# Fitting a helical minibinder to a DUF4142 protein

This site on a DUF4142 domain-containing protein from Armatimonadota posed a problem of mixed chemistry. Its largely helical surface combined nonpolar patches with hydroxyl groups and charges of both signs. A binder had to cover the nonpolar parts while giving the polar groups partners to replace the water they lost.

Target sequence: MSRWMCVVSVLLLGGCGSDSSKAGVSAPASSPPTSMGSPATPEERLFESLRSAAFQFAASVTGIESSLEEARGLAASSAVSAETKEALADVIDYLDSAGSIVSELTDIVPSRSDLAVQFKNYKKKRESHALTAEDALADLQECRGLLSSIVESTPVGRASGVEHLLSVIEVNIQDVEGALRTLTEDLD

Starting binder, 65 residues: SQFEEQEELFNRLLERLDILEKNYEEAIKIDPNSEEIEEEFIKTRRRLIKAINPIIKLYEYDKSQ

All structures and binding outcomes here were computed, and none was measured. In each round a script changed the parent sequence, meaning the best design up to that point, and the variant was compared with that parent. Changes always refer to binder residues.

## 1. Q6V and R16K

The Q6V/R16K variant was annotated as affinity-lowering in the prediction. Both positions lay in the binder's first helix. V6 kept the glutamine's contact with target F55. R16 had lain along target T62 and S66 and formed a salt bridge with E69, whereas the shorter lysine engaged only S66. Binder N23 also lost its hydrogen bond to target E69. Abandoning that carboxylate was a plausible cost, though the changes were not separated.

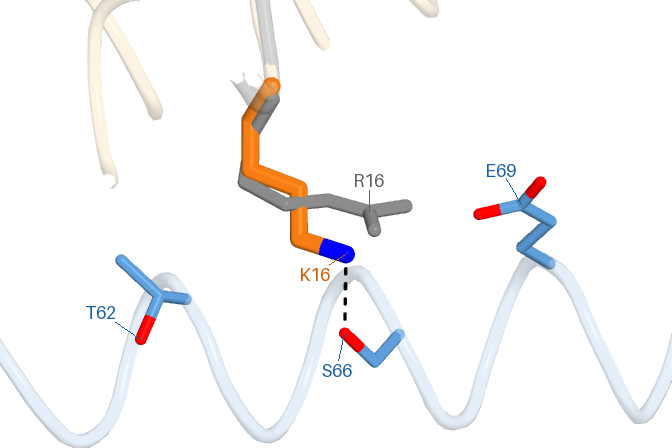
R16K near target T62, S66 and E69, with the old side chain gray and overlaid on the new pose, the new one orange and target residues blue. In every panel, a dashed line is a polar contact in that particular model; a bond that most other predictions lack is treated as absent in the text.

## 2. I55M

The computed annotation for I55M was affinity-enhancing. In the second helix, isoleucine had rested against target F55 and A58. Methionine kept both and reached A54 as the binder shifted. Its flexible, unbranched chain may have suited this nonpolar patch better. I55M was carried forward.

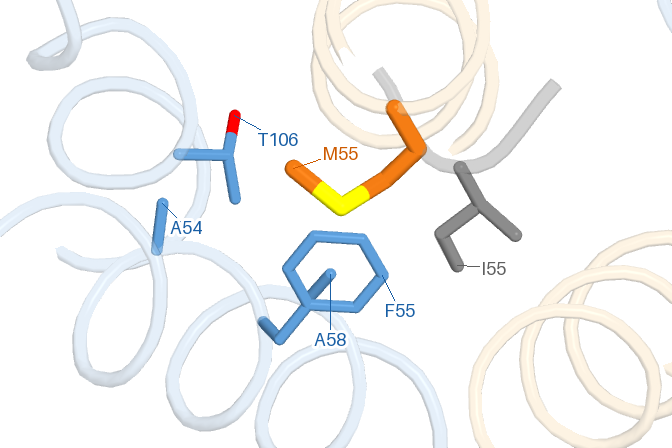
I55M beside target A54, F55 and A58.

## 3. I56L and Y59V

I56L with Y59V was predicted to weaken binding greatly. In the second helix, I56 had touched target L11, while Y59 had no consistent partner. The variant could not be placed reliably on the target, so contacts could not explain the loss.

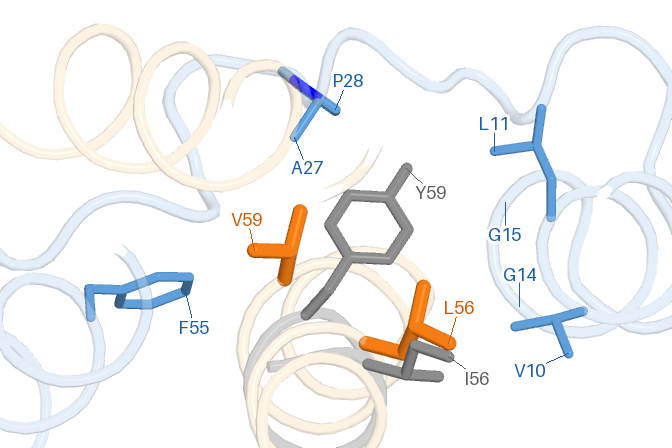
I56L and Y59V near target L11, G14 and G15.

## 4. R12F and L17K

The R12F/L17K variant probably bound far less strongly, according to the prediction. R12 had hydrogen-bonded to target T62, which a phenyl ring could not do. L17, also in the first helix, had made no lasting target contact, and a charge there may have disturbed the binder's own packing. The predicted placement was too uncertain to test either idea.

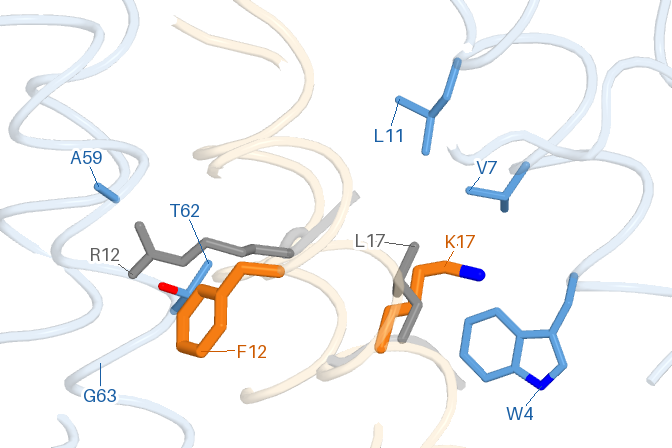
R12F and L17K overlaid on the parent's pose, near target W4, V7 and T62.

## 5. F3L and E26A

Variant F3L/E26A was annotated as roughly affinity-preserving in the calculation. Neither first-helix position held a steady contact with the target before or after, which probably explained the tolerance despite a shift in pose. The parent sequence was retained.

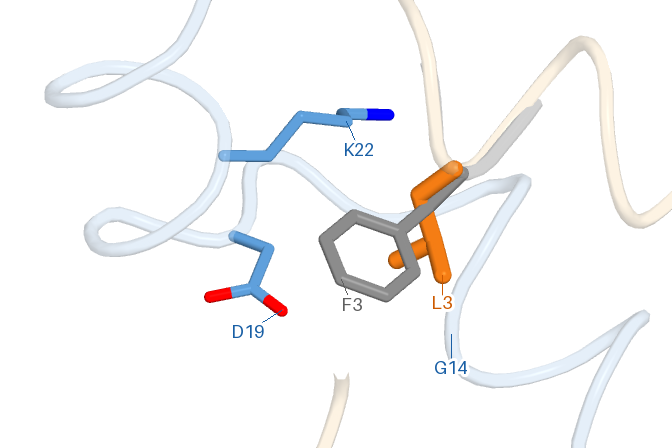
F3L near target G14, D19 and K22, with the old binder overlaid on the new pose.

## 6. E7D and K43I

The predicted annotation for E7D/K43I was strongly affinity-reducing. Position 7, in the first helix, only grazed the target with either acid. K43, in the second, had formed a salt bridge with target D96, and isoleucine offered no replacement. The binder moved, and its M55 lost target A54. The missing positive charge seemed the likelier cause, although E7D could not be excluded.

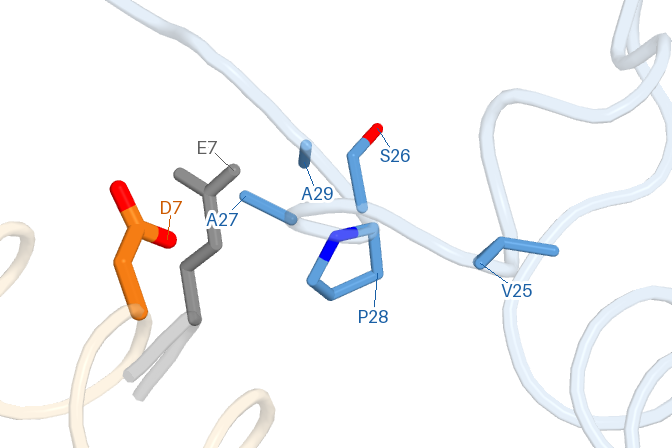
E7D near target S26, A27 and P28.

## 7. R12L and E21N

R12L with E21N was expected to weaken binding sharply. Leucine could not supply the hydrogen bond from R12 to target T62, while E21, farther along the first helix, had no regular partner to lose. No dependable complex emerged, leaving the cause open.

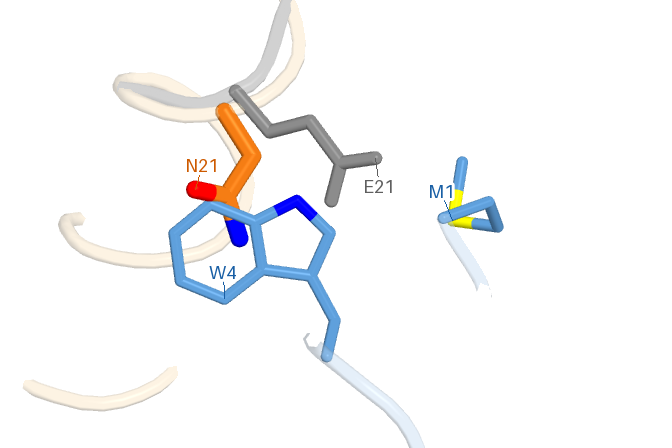
E21N overlaid on the parent's pose, near target M1 and W4.

## 8. I49H and I56N

As modelled, the I49H/I56N variant probably bound much less strongly. Position 49 had no stable target contact with either side chain. Farther along the second helix, asparagine lost the nonpolar contact of I56 with target L11, and the binder adopted a different pose. Both changes made a hydrophobic position polar, but since the variant containing I56L had also fared badly, shape may have mattered too.

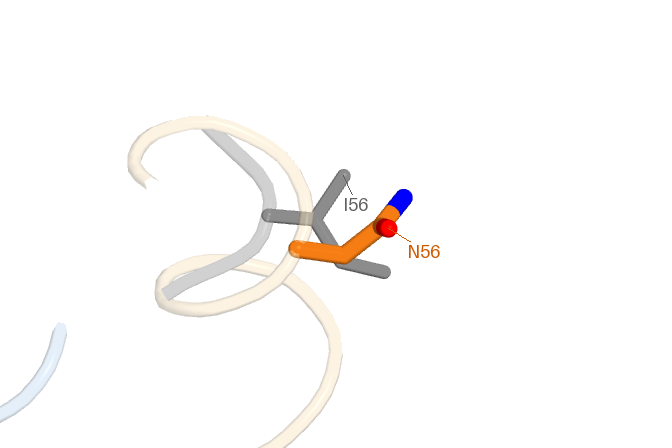
I56N with the old binder overlaid on the new pose and no target residue close enough to draw.

## 9. R16Q

Variant R16Q was annotated as strongly affinity-lowering in the prediction. Arginine had run past target T62 and S66 to pair with E69. Glutamine was shorter and uncharged, and the variant found no well-defined position on the target. Together with the lysine result, this single change suggested a need for arginine's reach as well as its charge.

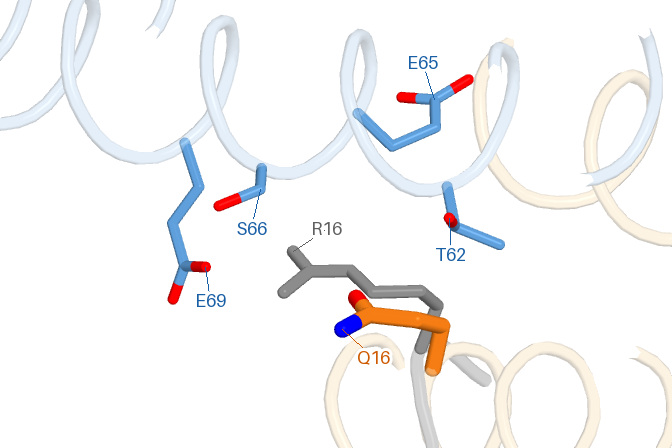
R16Q overlaid on the parent's pose, near target T62, S66 and E69.

## 10. K43R and Y61W

The computed annotation for K43R/Y61W was affinity-enhancing. R43 preserved the salt bridge to target D96 and, like lysine, sat near the positive target R72. At the end of the second helix, Y61 had touched only target F47. Tryptophan also covered S111, R112 and L115 and made a backbone hydrogen bond with R112.

As the pose shifted, binder R47 gained hydrogen bonds to target S100 and S103, while binder M55 lost target A54 and A58. The larger ring was a plausible contributor, but neither change was tested alone. Both were carried forward.

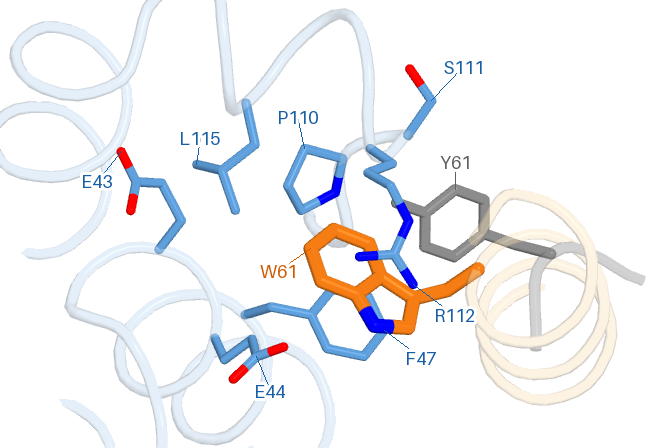
Y61W beside target F47, S111, R112 and L115.

## 11. N23K and R45V

N23K with R45V was predicted to weaken binding substantially. In the first helix, lysine turned the hydrogen bond from N23 to target E69 into a salt bridge. In the second, valine removed a positive charge near target R3 and touched L11. Both looked favorable locally. However, the binder shifted, bringing its R47 near the like charge of target R72 and breaking the bond from its N53 to target D107, which may have outweighed the gains.

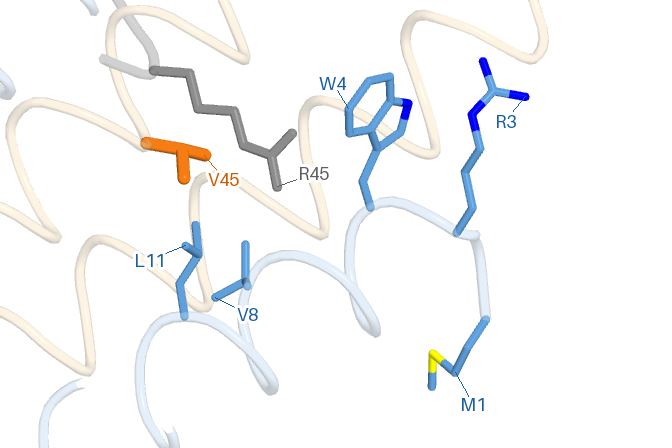
R45V near target R3, W4 and L11.

## 12. Y59V and W61Y

The Y59V/W61Y variant probably bound far less strongly, by the calculation. In this parent sequence, Y59 lay against target G15 and hydrogen-bonded to its backbone, and valine lost both interactions. Tyrosine at 61 kept target F47 but gave up S111, R112 and L115. Large aromatics thus appeared useful at this end of the second helix, though the cost could not be divided between the changes.

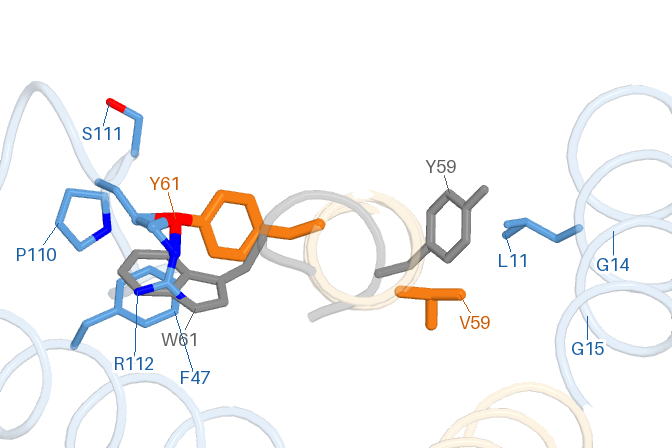
W61Y and Y59V near target G15, F47 and R112.

## 13. L58F

Variant L58F was annotated as affinity-lowering in the model. From the second helix, leucine had nestled among target F47, R51 and F55. Phenylalanine kept F47 and R51 but lost F55, suggesting that a rigid, flat ring fitted this spot less well than a compact aliphatic chain.

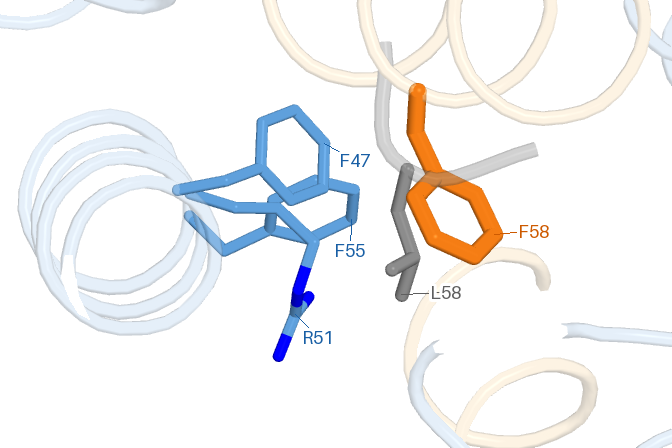
L58F among target F47, R51 and F55.

## 14. N23D and K50F

The predicted annotation for N23D/K50F was strongly affinity-reducing. Aspartate could not donate the hydrogen bond that N23 had made to target E69. In the second helix, F50 still lay against target S103 and E104 and kept the backbone hydrogen bond with T106, but the lysine's salt bridge to E104 vanished. Each change removed a partner for a target carboxylate, so either may have contributed.

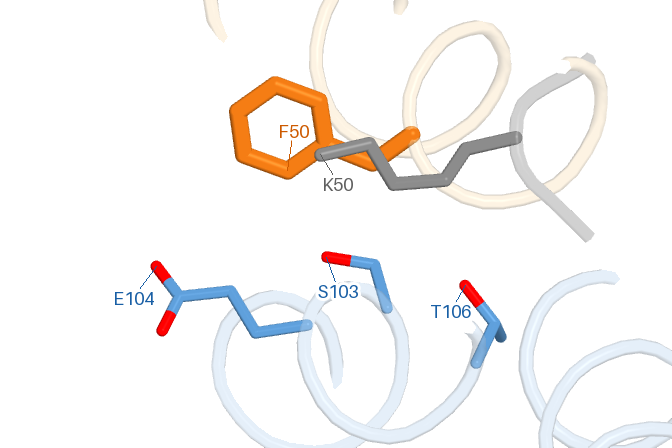
K50F beside target S103, E104 and T106.

## 15. Q6F and R12V

Q6F with R12V was expected to weaken binding greatly. F6 touched target F55, as glutamine had, and V12 replaced the hydrogen bond to target T62 with a nonpolar contact. The binder shifted, its N23 and N53 lost their bonds to target E69 and D107, and its R47 approached target R72. These distant effects may have caused the loss, but could not be traced to either change.

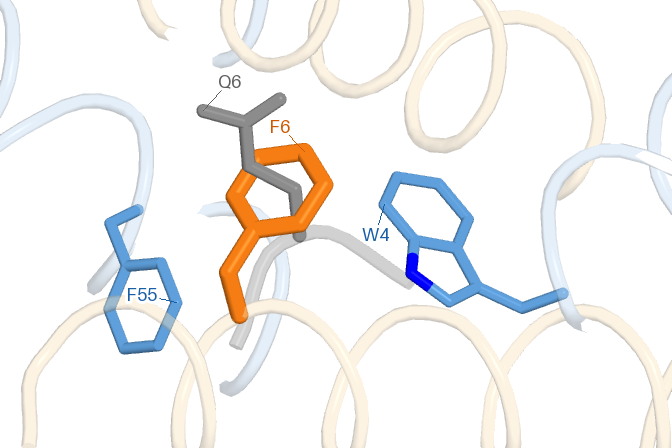
Q6F near target W4 and F55.

## 16. Q2R and T44S

The Q2R/T44S variant probably bound more strongly, according to the prediction. At the start of the first helix, Q2 had only brushed target E48 and R51. Arginine formed a salt bridge with E48 and lay against R51 despite their like charges. In the second helix, T44 had simply touched target E65, whereas serine hydrogen-bonded to E65 and R72, perhaps because losing the methyl group freed its hydroxyl to turn. Either could have helped, and both entered the parent sequence.

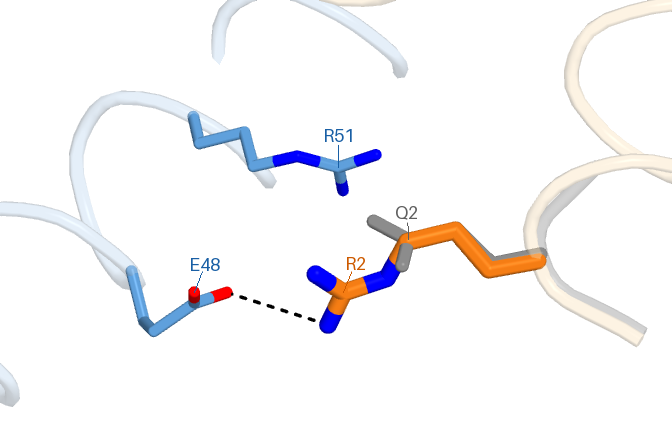
Q2R beside target E48 and R51, with the old binder overlaid on the new pose.

## 17. R16Q

On the updated parent sequence, R16Q was again annotated as strongly affinity-lowering in the prediction. Glutamine hydrogen-bonded to target T62 but lost the S66 contact and the E69 salt bridge, and the binder sat differently. The improvements elsewhere had apparently not made this arginine dispensable.

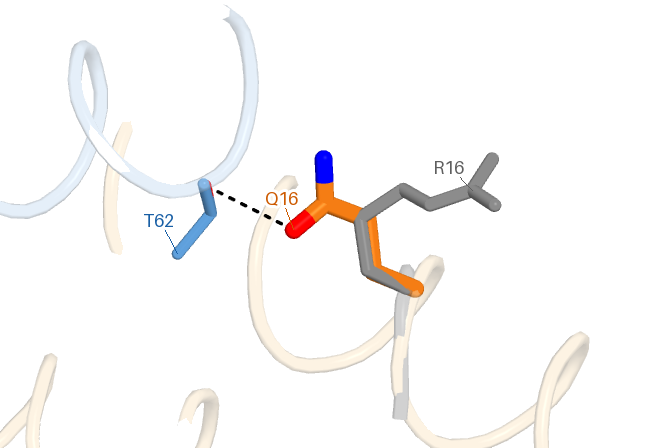
R16Q near target T62, with the old binder overlaid on the new pose.

## 18. R12V and N23R

The computed annotation for R12V/N23R was about affinity-neutral. Valine again exchanged the hydrogen bond to target T62 for a nonpolar contact, while R23 formed a salt bridge with target E69. The effects may have cancelled, or both may have been small. Either way, R12 was not indispensable, which cautioned against blaming position 12 alone for the earlier losses. The parent sequence was kept.

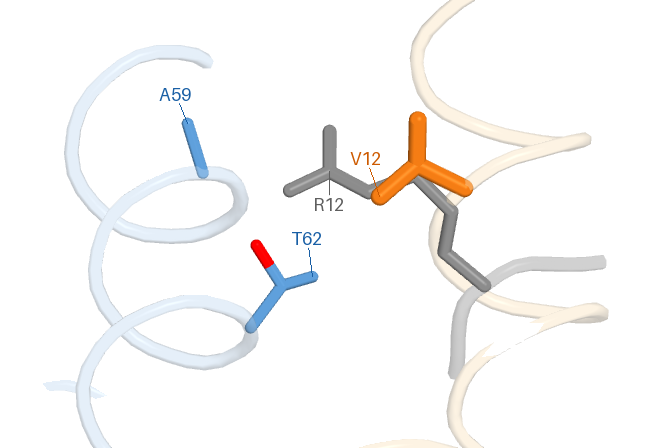
R12V beside target A59 and T62.

## What the target wants from a binder

The best design came from round 16 and carried Q2R, K43R, T44S, I55M and Y61W. Its interface was modelled with confidence, and its predicted binding was far better than that of the starting design.

Final binder: SRFEEQEELFNRLLERLDILEKNYEEAIKIDPNSEEIEEEFIRSRRRLIKAINPMIKLYEWDKSQ

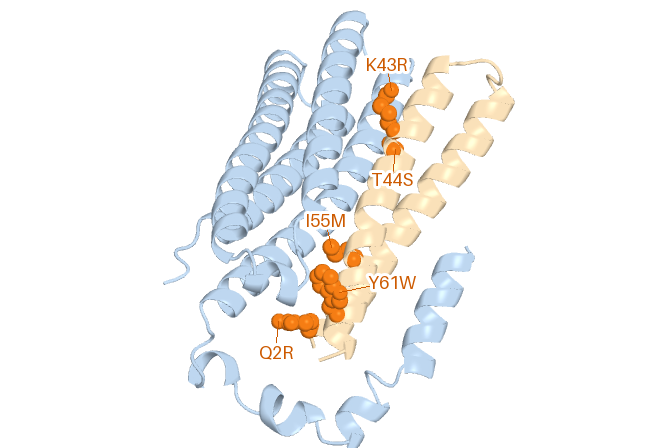
The whole final complex, with the target pale blue, the binder pale orange and side chains that differ from the start as orange spheres.

The predictions favored a well-fitted nonpolar center. Binder L9, A51 and M55 covered the patch around target F55 and A58, with L58 alongside. Single changes supported methionine over isoleucine at 55 and leucine over phenylalanine at 58. Evidence from paired changes also favored keeping I56 and Y59, and having tryptophan at 61 against target F47 and the neighboring loop.

Around that center, the predictions favored partners for the target's carboxylates. Binder R16 facing target E69 was the best supported. In the final model, binder R2 also paired with target E48, R43 with D96, R47 with E65 and D96, and K50 with E104. The binder's small hydroxyl at S44 linked target E65 and R72, while its acids E40 and D62 met target R72 and R51, respectively.

The predictions argued against shortening or neutralizing R16 and, less directly, against nonpolar residues at 43 or 50 and an acid at 23. They also warned against judging a change by its own new contacts, since an added salt bridge could come with a shifted pose and losses elsewhere.